# Fitting a minibinder to the toxin RelE

A surface that mixes oily side chains with charges and exposed backbone poses a chemical problem: a binder has to cover the oily parts without stranding polar groups away from water. This site on RelE, a bacterial addiction module toxin, spreads such a mixture across a strand and neighboring helices.

The target sequence: MTLTTLYSGQEYIISALIINRHCLVQEFLLGLDKQSEVQILSLLKRTGDNGPSINGEKFKHLKGKIYELKTRTGVRVLSFFGEGKSLILTHGFFKPSKKKLQFEIGKAAEWEKTYQEHIKTQKKEKR

The starting minibinder, 63 residues long: MMSLFEIFFLLLLFINASKPKEAEKYARYAEDFLKNNKGNLTEEDYKILEKVIKRYEKFIKSQ

Backbone model:
């Protein structure tokens, strides 16, 4: 598991997970229709430049450490906060049923745990 | 300095905003990335570069 930078904003660095040599967010973005692509790229840019929106319309707390970015076109991208001012994207999907959302939250939570284990290992090696 | 993913992100952002001069800047960064990393790119890197180049060429053709 590694990270790649998607956008270095004025306030936040927006990063994505690389899992088994695949960036799931990148692959998802490449497959979007134009309207969805425009909306999610603009949202990620605003999030990086201004920080996550507190008002919750496009950035919402879901469960534990997992947050959701969403567009009106039905795009959903799950995320968690990393070290410093960073937001780490796990994966994307279209507007889910409640069951599918819980499944996708579970996946993001497992990847967040793996990220935290990697960070602990890096801090131990720096001693 | 810029990751391939960040170059891709900004290139698409400016293509979608219909800003050809800005898009050209990041298309050149993608070309430089290819030149500077020739022989060290993964298959996934080449897939991304192909999609970026095709999208940019289509955009410029439409201008």
């Amino acid at each position: 598991m590694t990270l790649t930078t998607l956008y270095s904003g004025q306030e936040y660095i927006i990063s994505a997970l690389i899992i088994n040599r695949h960036c799931l967010v990148q692959e998802f973005l490449l497959g979007l229709d134009k309207q969805s692509e425009v909306q999610i790229l603009s949202l990620l840019k605003r999030t990086g430049d201004n920080g996550p929106s507190i008002n919750g319309e496009k950035f919402k707390h879901l469960k534990g450490k997992i947050y959701e970015l969403k567009t009106r076109t039905g795009v959903r991208v799950l995320s968690f906060f990393g070290e410093g001012k960073s937001l780490i994207l796990t994966h994307g999907f279209f507007k889910p049923s409640k069951k599918k959302l819980q499944f996708e939250i579970g996946k993001a939570a497992e990847w967040e745990k793996t990220y935290q284990e990697h960070i602990k290992t890096q801090k131990k090696e720096k001693r | 300095m810029m990751s391939l993913f960040e170059i891709f992100f900004l290139l698409l952002l400016f293509i979608n905003a219909s800003k050809p001069k800005e898009a050209e800047k990041y298309a050149r960064y993608a070309e430089d990335f290819l030149k500077n990393n020739k022989g060290n790119l993964t298959e996934e890197d080449y897939k991304i570069l192909e999609k970026v180049i095709k999208r940019y060429e289509k955009f410029i053709k439409s201008q």

Each design was made from the best one so far, called the reference, and compared with it. All structures were predicted, and every outcome came from comparing computed ratings of the interface, not from measurement.

## Glu6Phe + Phe9His

In the binder's first helix, Glu6 touched target Leu6 and Tyr7 and hydrogen-bonded to Ser8, while Phe9 lay against target Leu6, Tyr7, Leu41, Leu44 and Lys45. With phenylalanine at 6 and histidine at 9, the design ranked far worse and could not be placed reliably on RelE. Lost hydrogen bonds, a more polar ring among leucines, or both could be responsible.

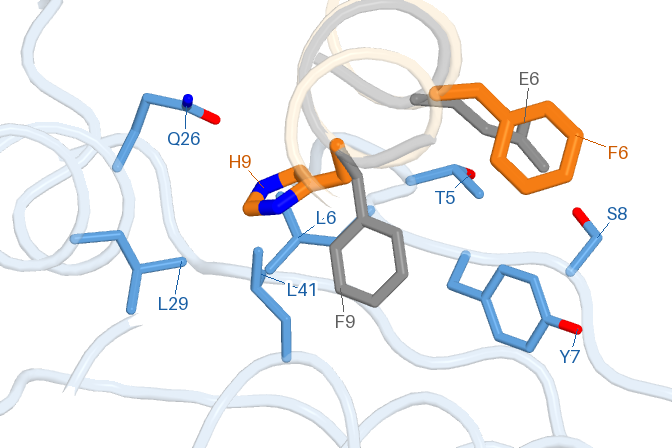
Glu6Phe + Phe9His overlaid on the reference pose, with old side chains gray, new ones orange, and target residues including Leu6, Tyr7 and Ser8 blue. Dashes in these pictures mark polar contacts in a single prediction; a bond that most other predictions lack is treated as absent in the text.

## Phe9Trp + Leu12Val

This design enlarged the binder's Phe9 to tryptophan and shortened nearby Leu12, which grazed target Glu37 and Leu41, to valine. Predicted affinity was much lower. No dependable binding geometry emerged. Tryptophan may have been too bulky, though its effect was not separated from valine's.

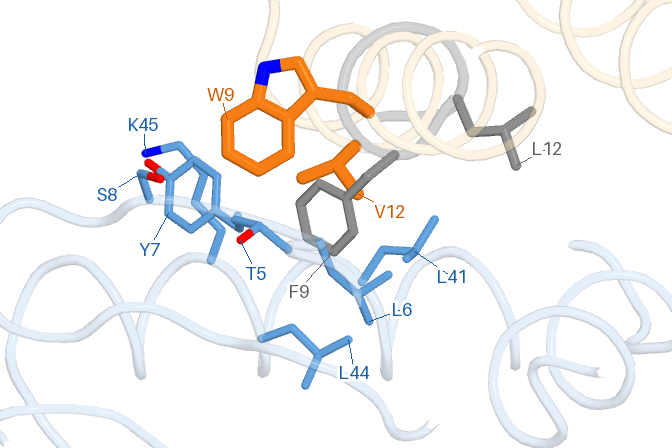
Phe9Trp + Leu12Val beside target Leu6, Tyr7, Leu41 and Leu44.

## Phe9Tyr

Tyrosine added just a hydroxyl to the binder's Phe9, the ring lodged between RelE's strand and helix. That was predicted to weaken binding greatly, and the pose became uncertain. The leucine-lined pocket probably offered the hydroxyl too little room or no hydrogen-bond partner.

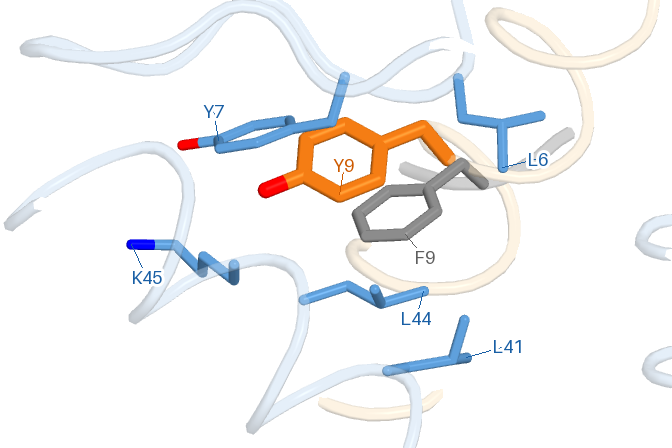
Phe9Tyr overlaid on the reference pose, near target Tyr7, Leu41 and Leu44.

## Glu6Asp + Ile48Thr

Binder Glu6, the partner of target Ser8, became aspartate, and third-helix Ile48, which brushed target Gln26, became threonine. The result was far inferior by the score, with no trustworthy pose. A shorter acid might fall short of Ser8, but this pair could not establish that.

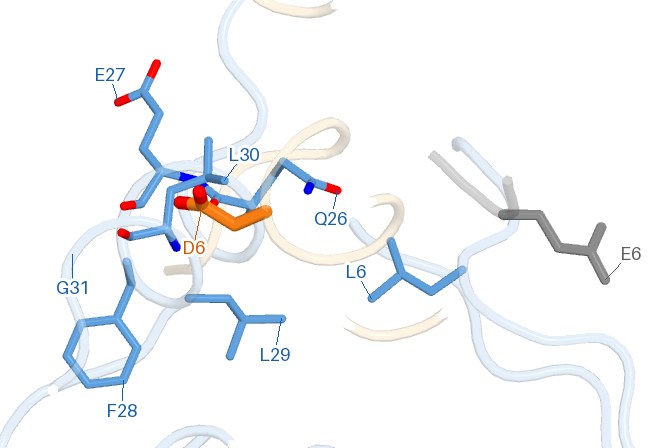
Glu6Asp overlaid on the reference pose, with target Leu6, Gln26 and Leu30.

## Leu10Phe + Glu44Arg

The binder's first-helix Leu10 rested on target Tyr7, and its third-helix Glu44 sat near another negative charge, target Glu27. Changing them to phenylalanine and arginine lowered predicted affinity sharply.

Arg44 formed a salt bridge with target Glu27 and a hydrogen bond to His22. Phe10 kept the contact with target Tyr7, although binder Glu6 lost its own. These mostly attractive contacts did not explain so large a drop.

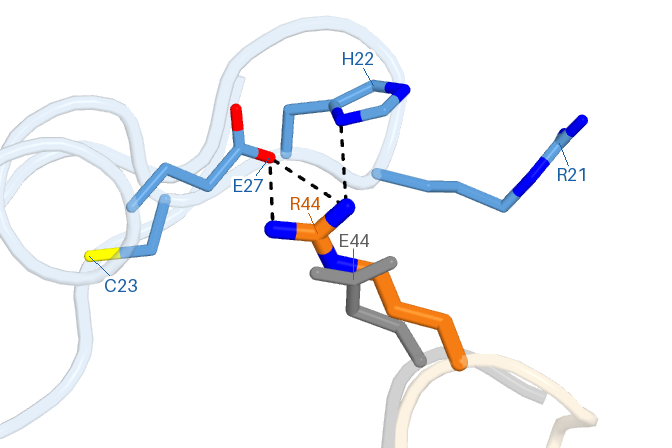
Glu44Arg beside target His22 and Glu27.

## Glu6Leu

The binder's Glu6 hydrogen-bonded to both the backbone and side chain of target Ser8. With leucine there, the design ranked much worse and had no convincing placement. Leucine is similar in size, but its side chain cannot hydrogen-bond, which suggests that those bonds mattered.

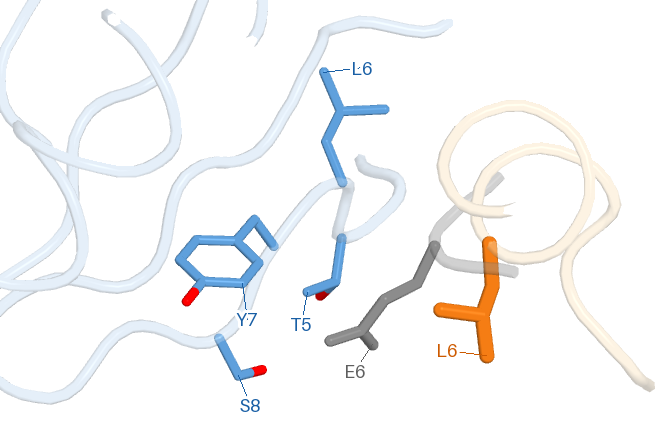
Glu6Leu beside target Thr5, Leu6, Tyr7 and Ser8.

## Phe9His + Leu13Pro

Histidine replaced the binder's pocket residue Phe9, and proline replaced Leu13, which lay a turn away against target Leu41 and Lys45. The pair was predicted to weaken binding severely. The complex could not be modelled reliably. Histidine may have been too polar, and a mid-helix proline, which lacks a backbone NH, may have disrupted the helix.

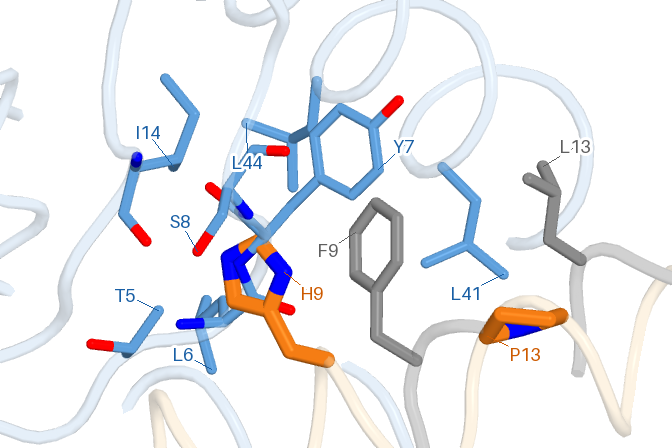
Phe9His + Leu13Pro overlaid on the reference pose, near target Tyr7, Leu41 and Leu44.

## Asn16Pro

Late in the binder's first helix, Asn16 hydrogen-bonded to target Glu37 and touched Val38. Proline here was far inferior by the score and left the binding mode unresolved. It removed a side-chain hydrogen-bond donor and probably distorted the helix too.

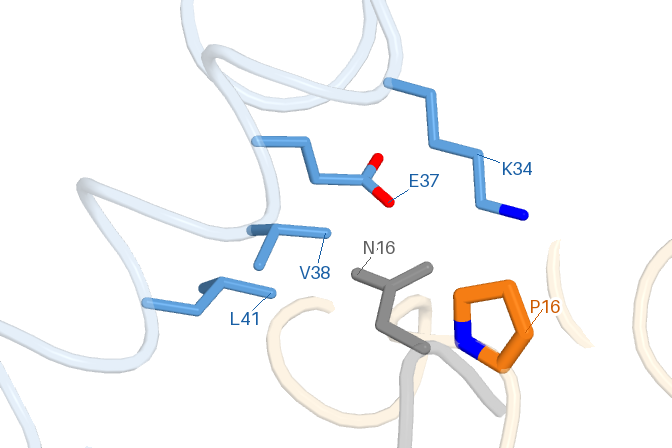
Asn16Pro overlaid on the reference pose, near target Glu37 and Val38.

## Leu13Glu + Lys51Glu

Glutamate replaced both binder Leu13, which covered target Leu41 and Lys45, and third-helix Lys51, which leaned on target Leu30. Predicted affinity was lower. Glu13 still met Lys45 but lost Leu41, and Glu51 hardly reached Leu30. Poorer coverage of these target leucines is a plausible cause.

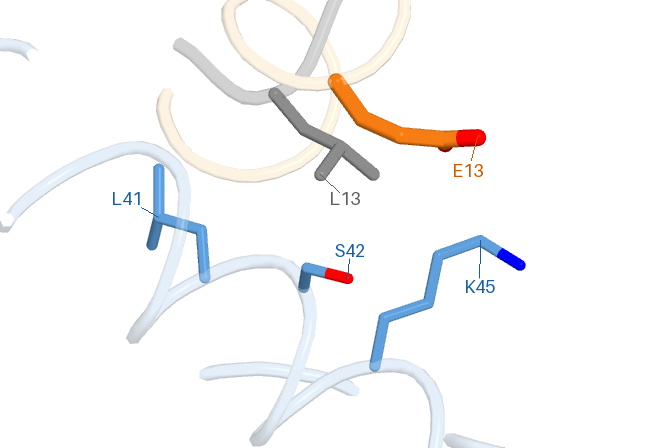
Leu13Glu beside target Leu41, Ser42 and Lys45.

## Glu6Asp

Here aspartate alone replaced binder Glu6, keeping the charge opposite target Ser8 on a side chain one carbon shorter. The design ranked far worse, without a credible pose. Charge was apparently insufficient, and the carboxylate likely needed glutamate's reach.

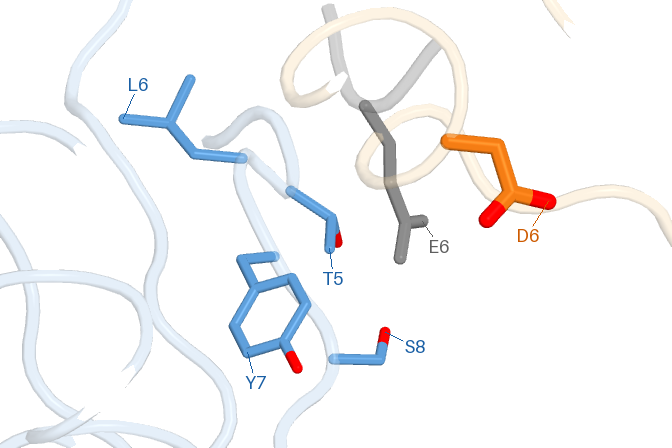
Glu6Asp overlaid on the reference pose, near target Tyr7 and Ser8.

## Glu6Thr + Phe9Tyr

The binder's Glu6, bonded to target Ser8, became threonine, while Phe9 among the target leucines became tyrosine. Predicted affinity fell steeply, and no reliable arrangement was found. Tyrosine had already done this alone, so the design revealed little about threonine.

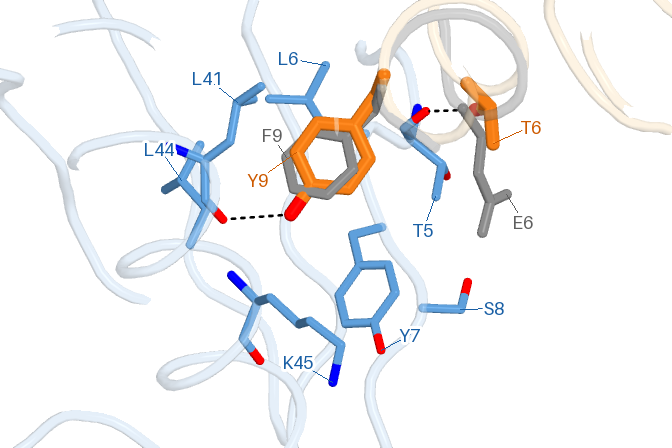
Glu6Thr + Phe9Tyr beside target Tyr7, Ser8, Leu41 and Leu44.

## Arg55His

From the binder's third helix, Arg55 made a salt bridge with target Glu37. Histidine in its place was predicted to weaken binding. Shorter and mostly uncharged, it only skimmed Glu37. Binder Phe5 gained a contact with target Leu30, which apparently did not make up for the bridge.

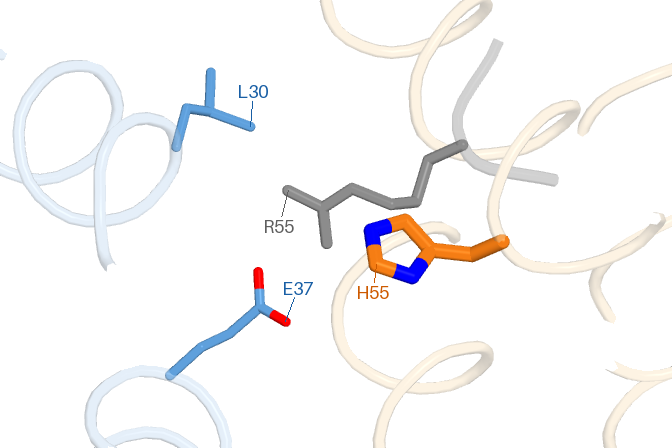
Arg55His beside target Leu30 and Glu37.

## Phe9Met + Lys51Glu

Methionine took the place of binder Phe9 in the pocket, and glutamate that of Lys51 beside target Leu30. By the score, this combination was greatly inferior. Its pose was too uncertain to explain why, and neither change could be blamed alone. The starting design remained the reference.

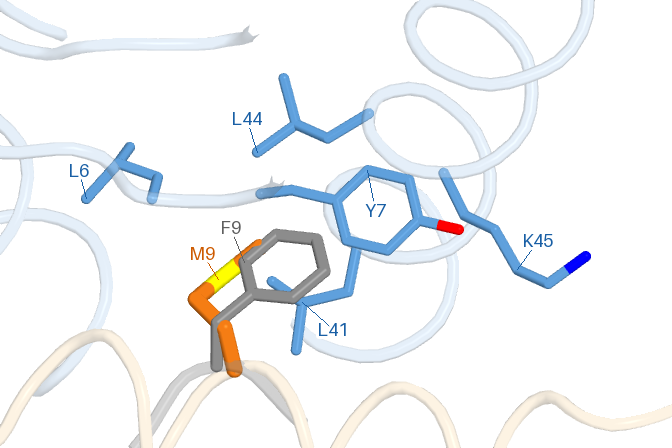
Phe9Met beside target Leu6, Tyr7, Leu41 and Leu44.

## Asn16Val

Binder Asn16, which hydrogen-bonded to target Glu37 and touched Val38, became valine. The design ranked about the same and was not kept. Val16 nestled against target Glu37, Val38 and Leu41, and binder Glu6 picked up target Thr5. Extra packing may have offset the missing hydrogen bond.

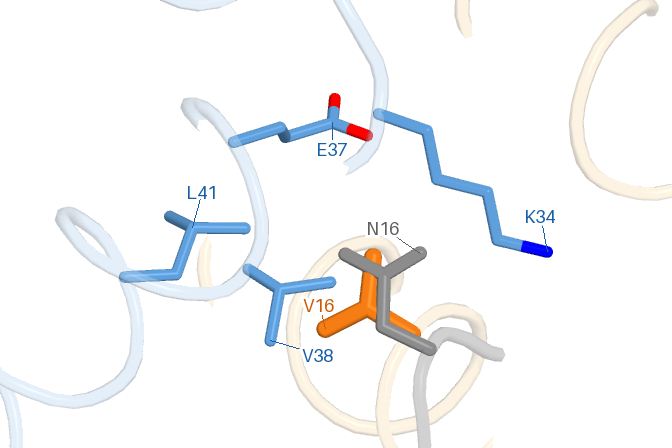
Asn16Val beside target Glu37, Val38 and Leu41.

## Phe5Pro + Leu10Ile

Near the start of the binder's first helix, Phe5 contacted target Thr4, Leu6, Cys23 and Gln26, while Leu10 farther along met target Tyr7. Proline at 5 and isoleucine at 10 were predicted to strengthen binding greatly, and this design became the reference.

Pro5 touched only target Thr4 and Gln26, and Ile10 scarcely met Tyr7, so the contacts at these positions did not explain the gain. Proline suits a helix's first turn, where no backbone NH is needed, and may have steadied the helix or let it sit better. Neither change was tested alone.

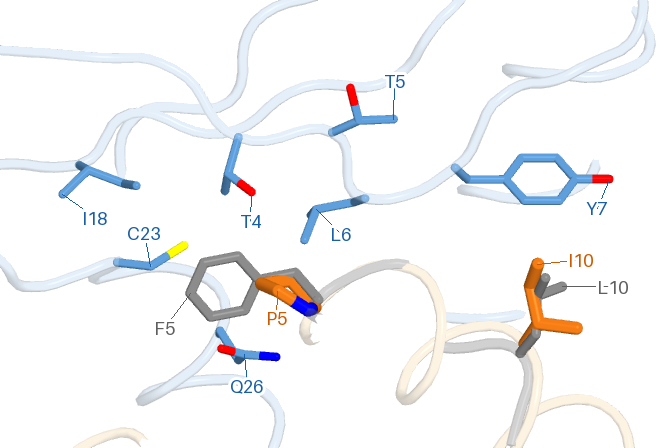
Phe5Pro + Leu10Ile beside target Thr4, Tyr7, Cys23 and Gln26.

## Ile48Asn

In the new reference, binder Ile48 lay against target Gln26 and Leu30. With asparagine there, predicted affinity was higher, and the change joined Pro5 and Ile10 in the reference. Asn48 kept the Leu30 contact and added a hydrogen bond to Gln26. An amide probably suited this boundary between polar and oily surface better than a pure hydrocarbon did.

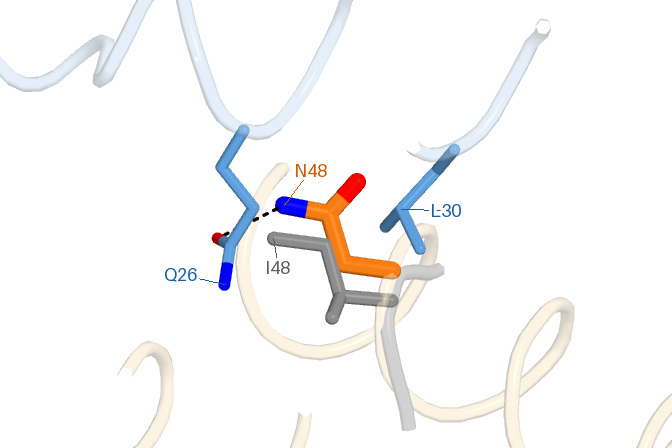
Ile48Asn beside target Gln26 and Leu30.

## Phe8Leu + Asn16Arg

In the binder's first helix, leucine replaced Phe8, which rested on target Gln26, and arginine replaced Asn16, next to target Glu37 and Val38. Predicted affinity was essentially unchanged, so the reference stayed.

Leu8 made little contact with Gln26. Arg16 formed a salt bridge with target Glu37 but also approached the positive Lys34, and several other contacts shifted, including a new backbone hydrogen bond from binder Pro5 to target Gln26. Gains and losses may have cancelled.

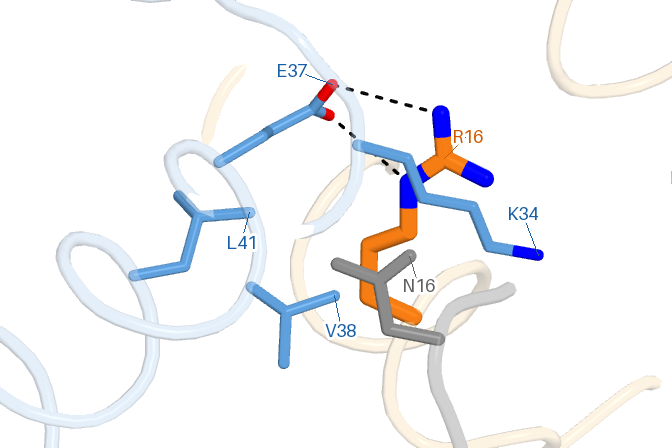
Asn16Arg beside target Lys34, Glu37, Val38 and Leu41.

## Phe9Met

Binder Phe9, now touching target Leu6, Tyr7, Leu41 and Leu44, was changed to methionine alone. The design was comparable by the score, and phenylalanine was retained. Met9 reached the same residues, suggesting that a flexible nonpolar chain could stand in for the ring. The earlier drop with Phe9Met + Lys51Glu may have depended on the second change or on the older reference.

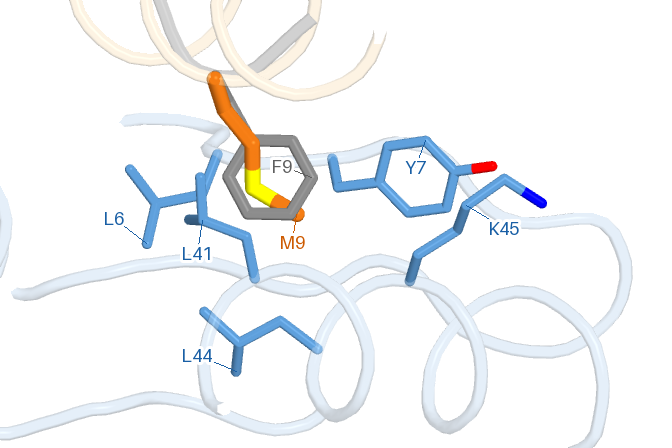
Phe9Met among target Leu6, Tyr7, Leu41, Leu44 and Lys45.

## Leu12Val

The binder's Leu12, marginal at the start, sat against target Glu37 and Leu41 in this reference. Shortened to valine, it gave a design that ranked worse and was set aside. Val12 had the same partners, leaving the cause unclear. Valine may have filled the space less snugly, and it also favors helices less than leucine does.

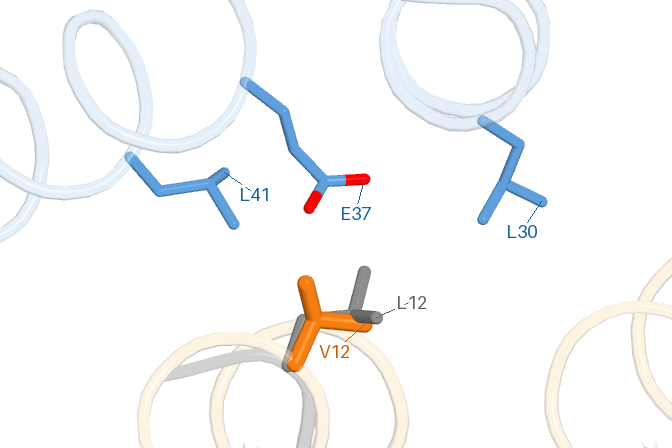
Leu12Val beside target Leu30, Glu37 and Leu41.

## Phe5Pro + Leu10Ile + Ile48Asn

The best design overall carried these three changes. It ranked far better than the start, and its interface was predicted with confidence.

Its sequence: MMSLPEIFFILLLFINASKPKEAEKYARYAEDFLKNNKGNLTEEDYKNLEKVIKRYEKFIKSQ

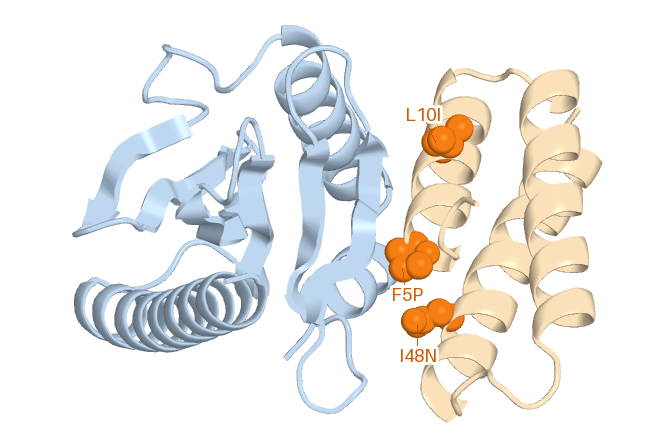
The final complex, with RelE pale blue, the binder pale orange, and the changed side chains Pro5, Ile10 and Asn48 as orange spheres.

## What RelE wants from a binder

The predictions favor a first helix with a polar anchor beside an oily one. Binder position 6 needs glutamate's reach and hydrogen bonds to target Ser8. Position 9 needs a nonpolar side chain among target Leu6, Tyr7, Leu41 and Leu44: phenylalanine or, in the final setting, methionine. Leucines at 12 and 13 continue that face over target Leu41, and Pro5 with Ile10 is favored as a pair. Position 16 is more permissive.

On the third helix, the predictions favor a hydrogen-bonding asparagine at 48 for target Gln26 and arginine at 55 for target Glu37, with target Leu30 kept covered.

They argue against aspartate or leucine at binder position 6, tyrosine at 9, valine at 12, proline at 16 and histidine at 55. Histidine or tryptophan at 9, proline at 13, glutamate at 13 or 51, and Leu10Phe + Glu44Arg also look unfavorable, although these were seen only in combinations.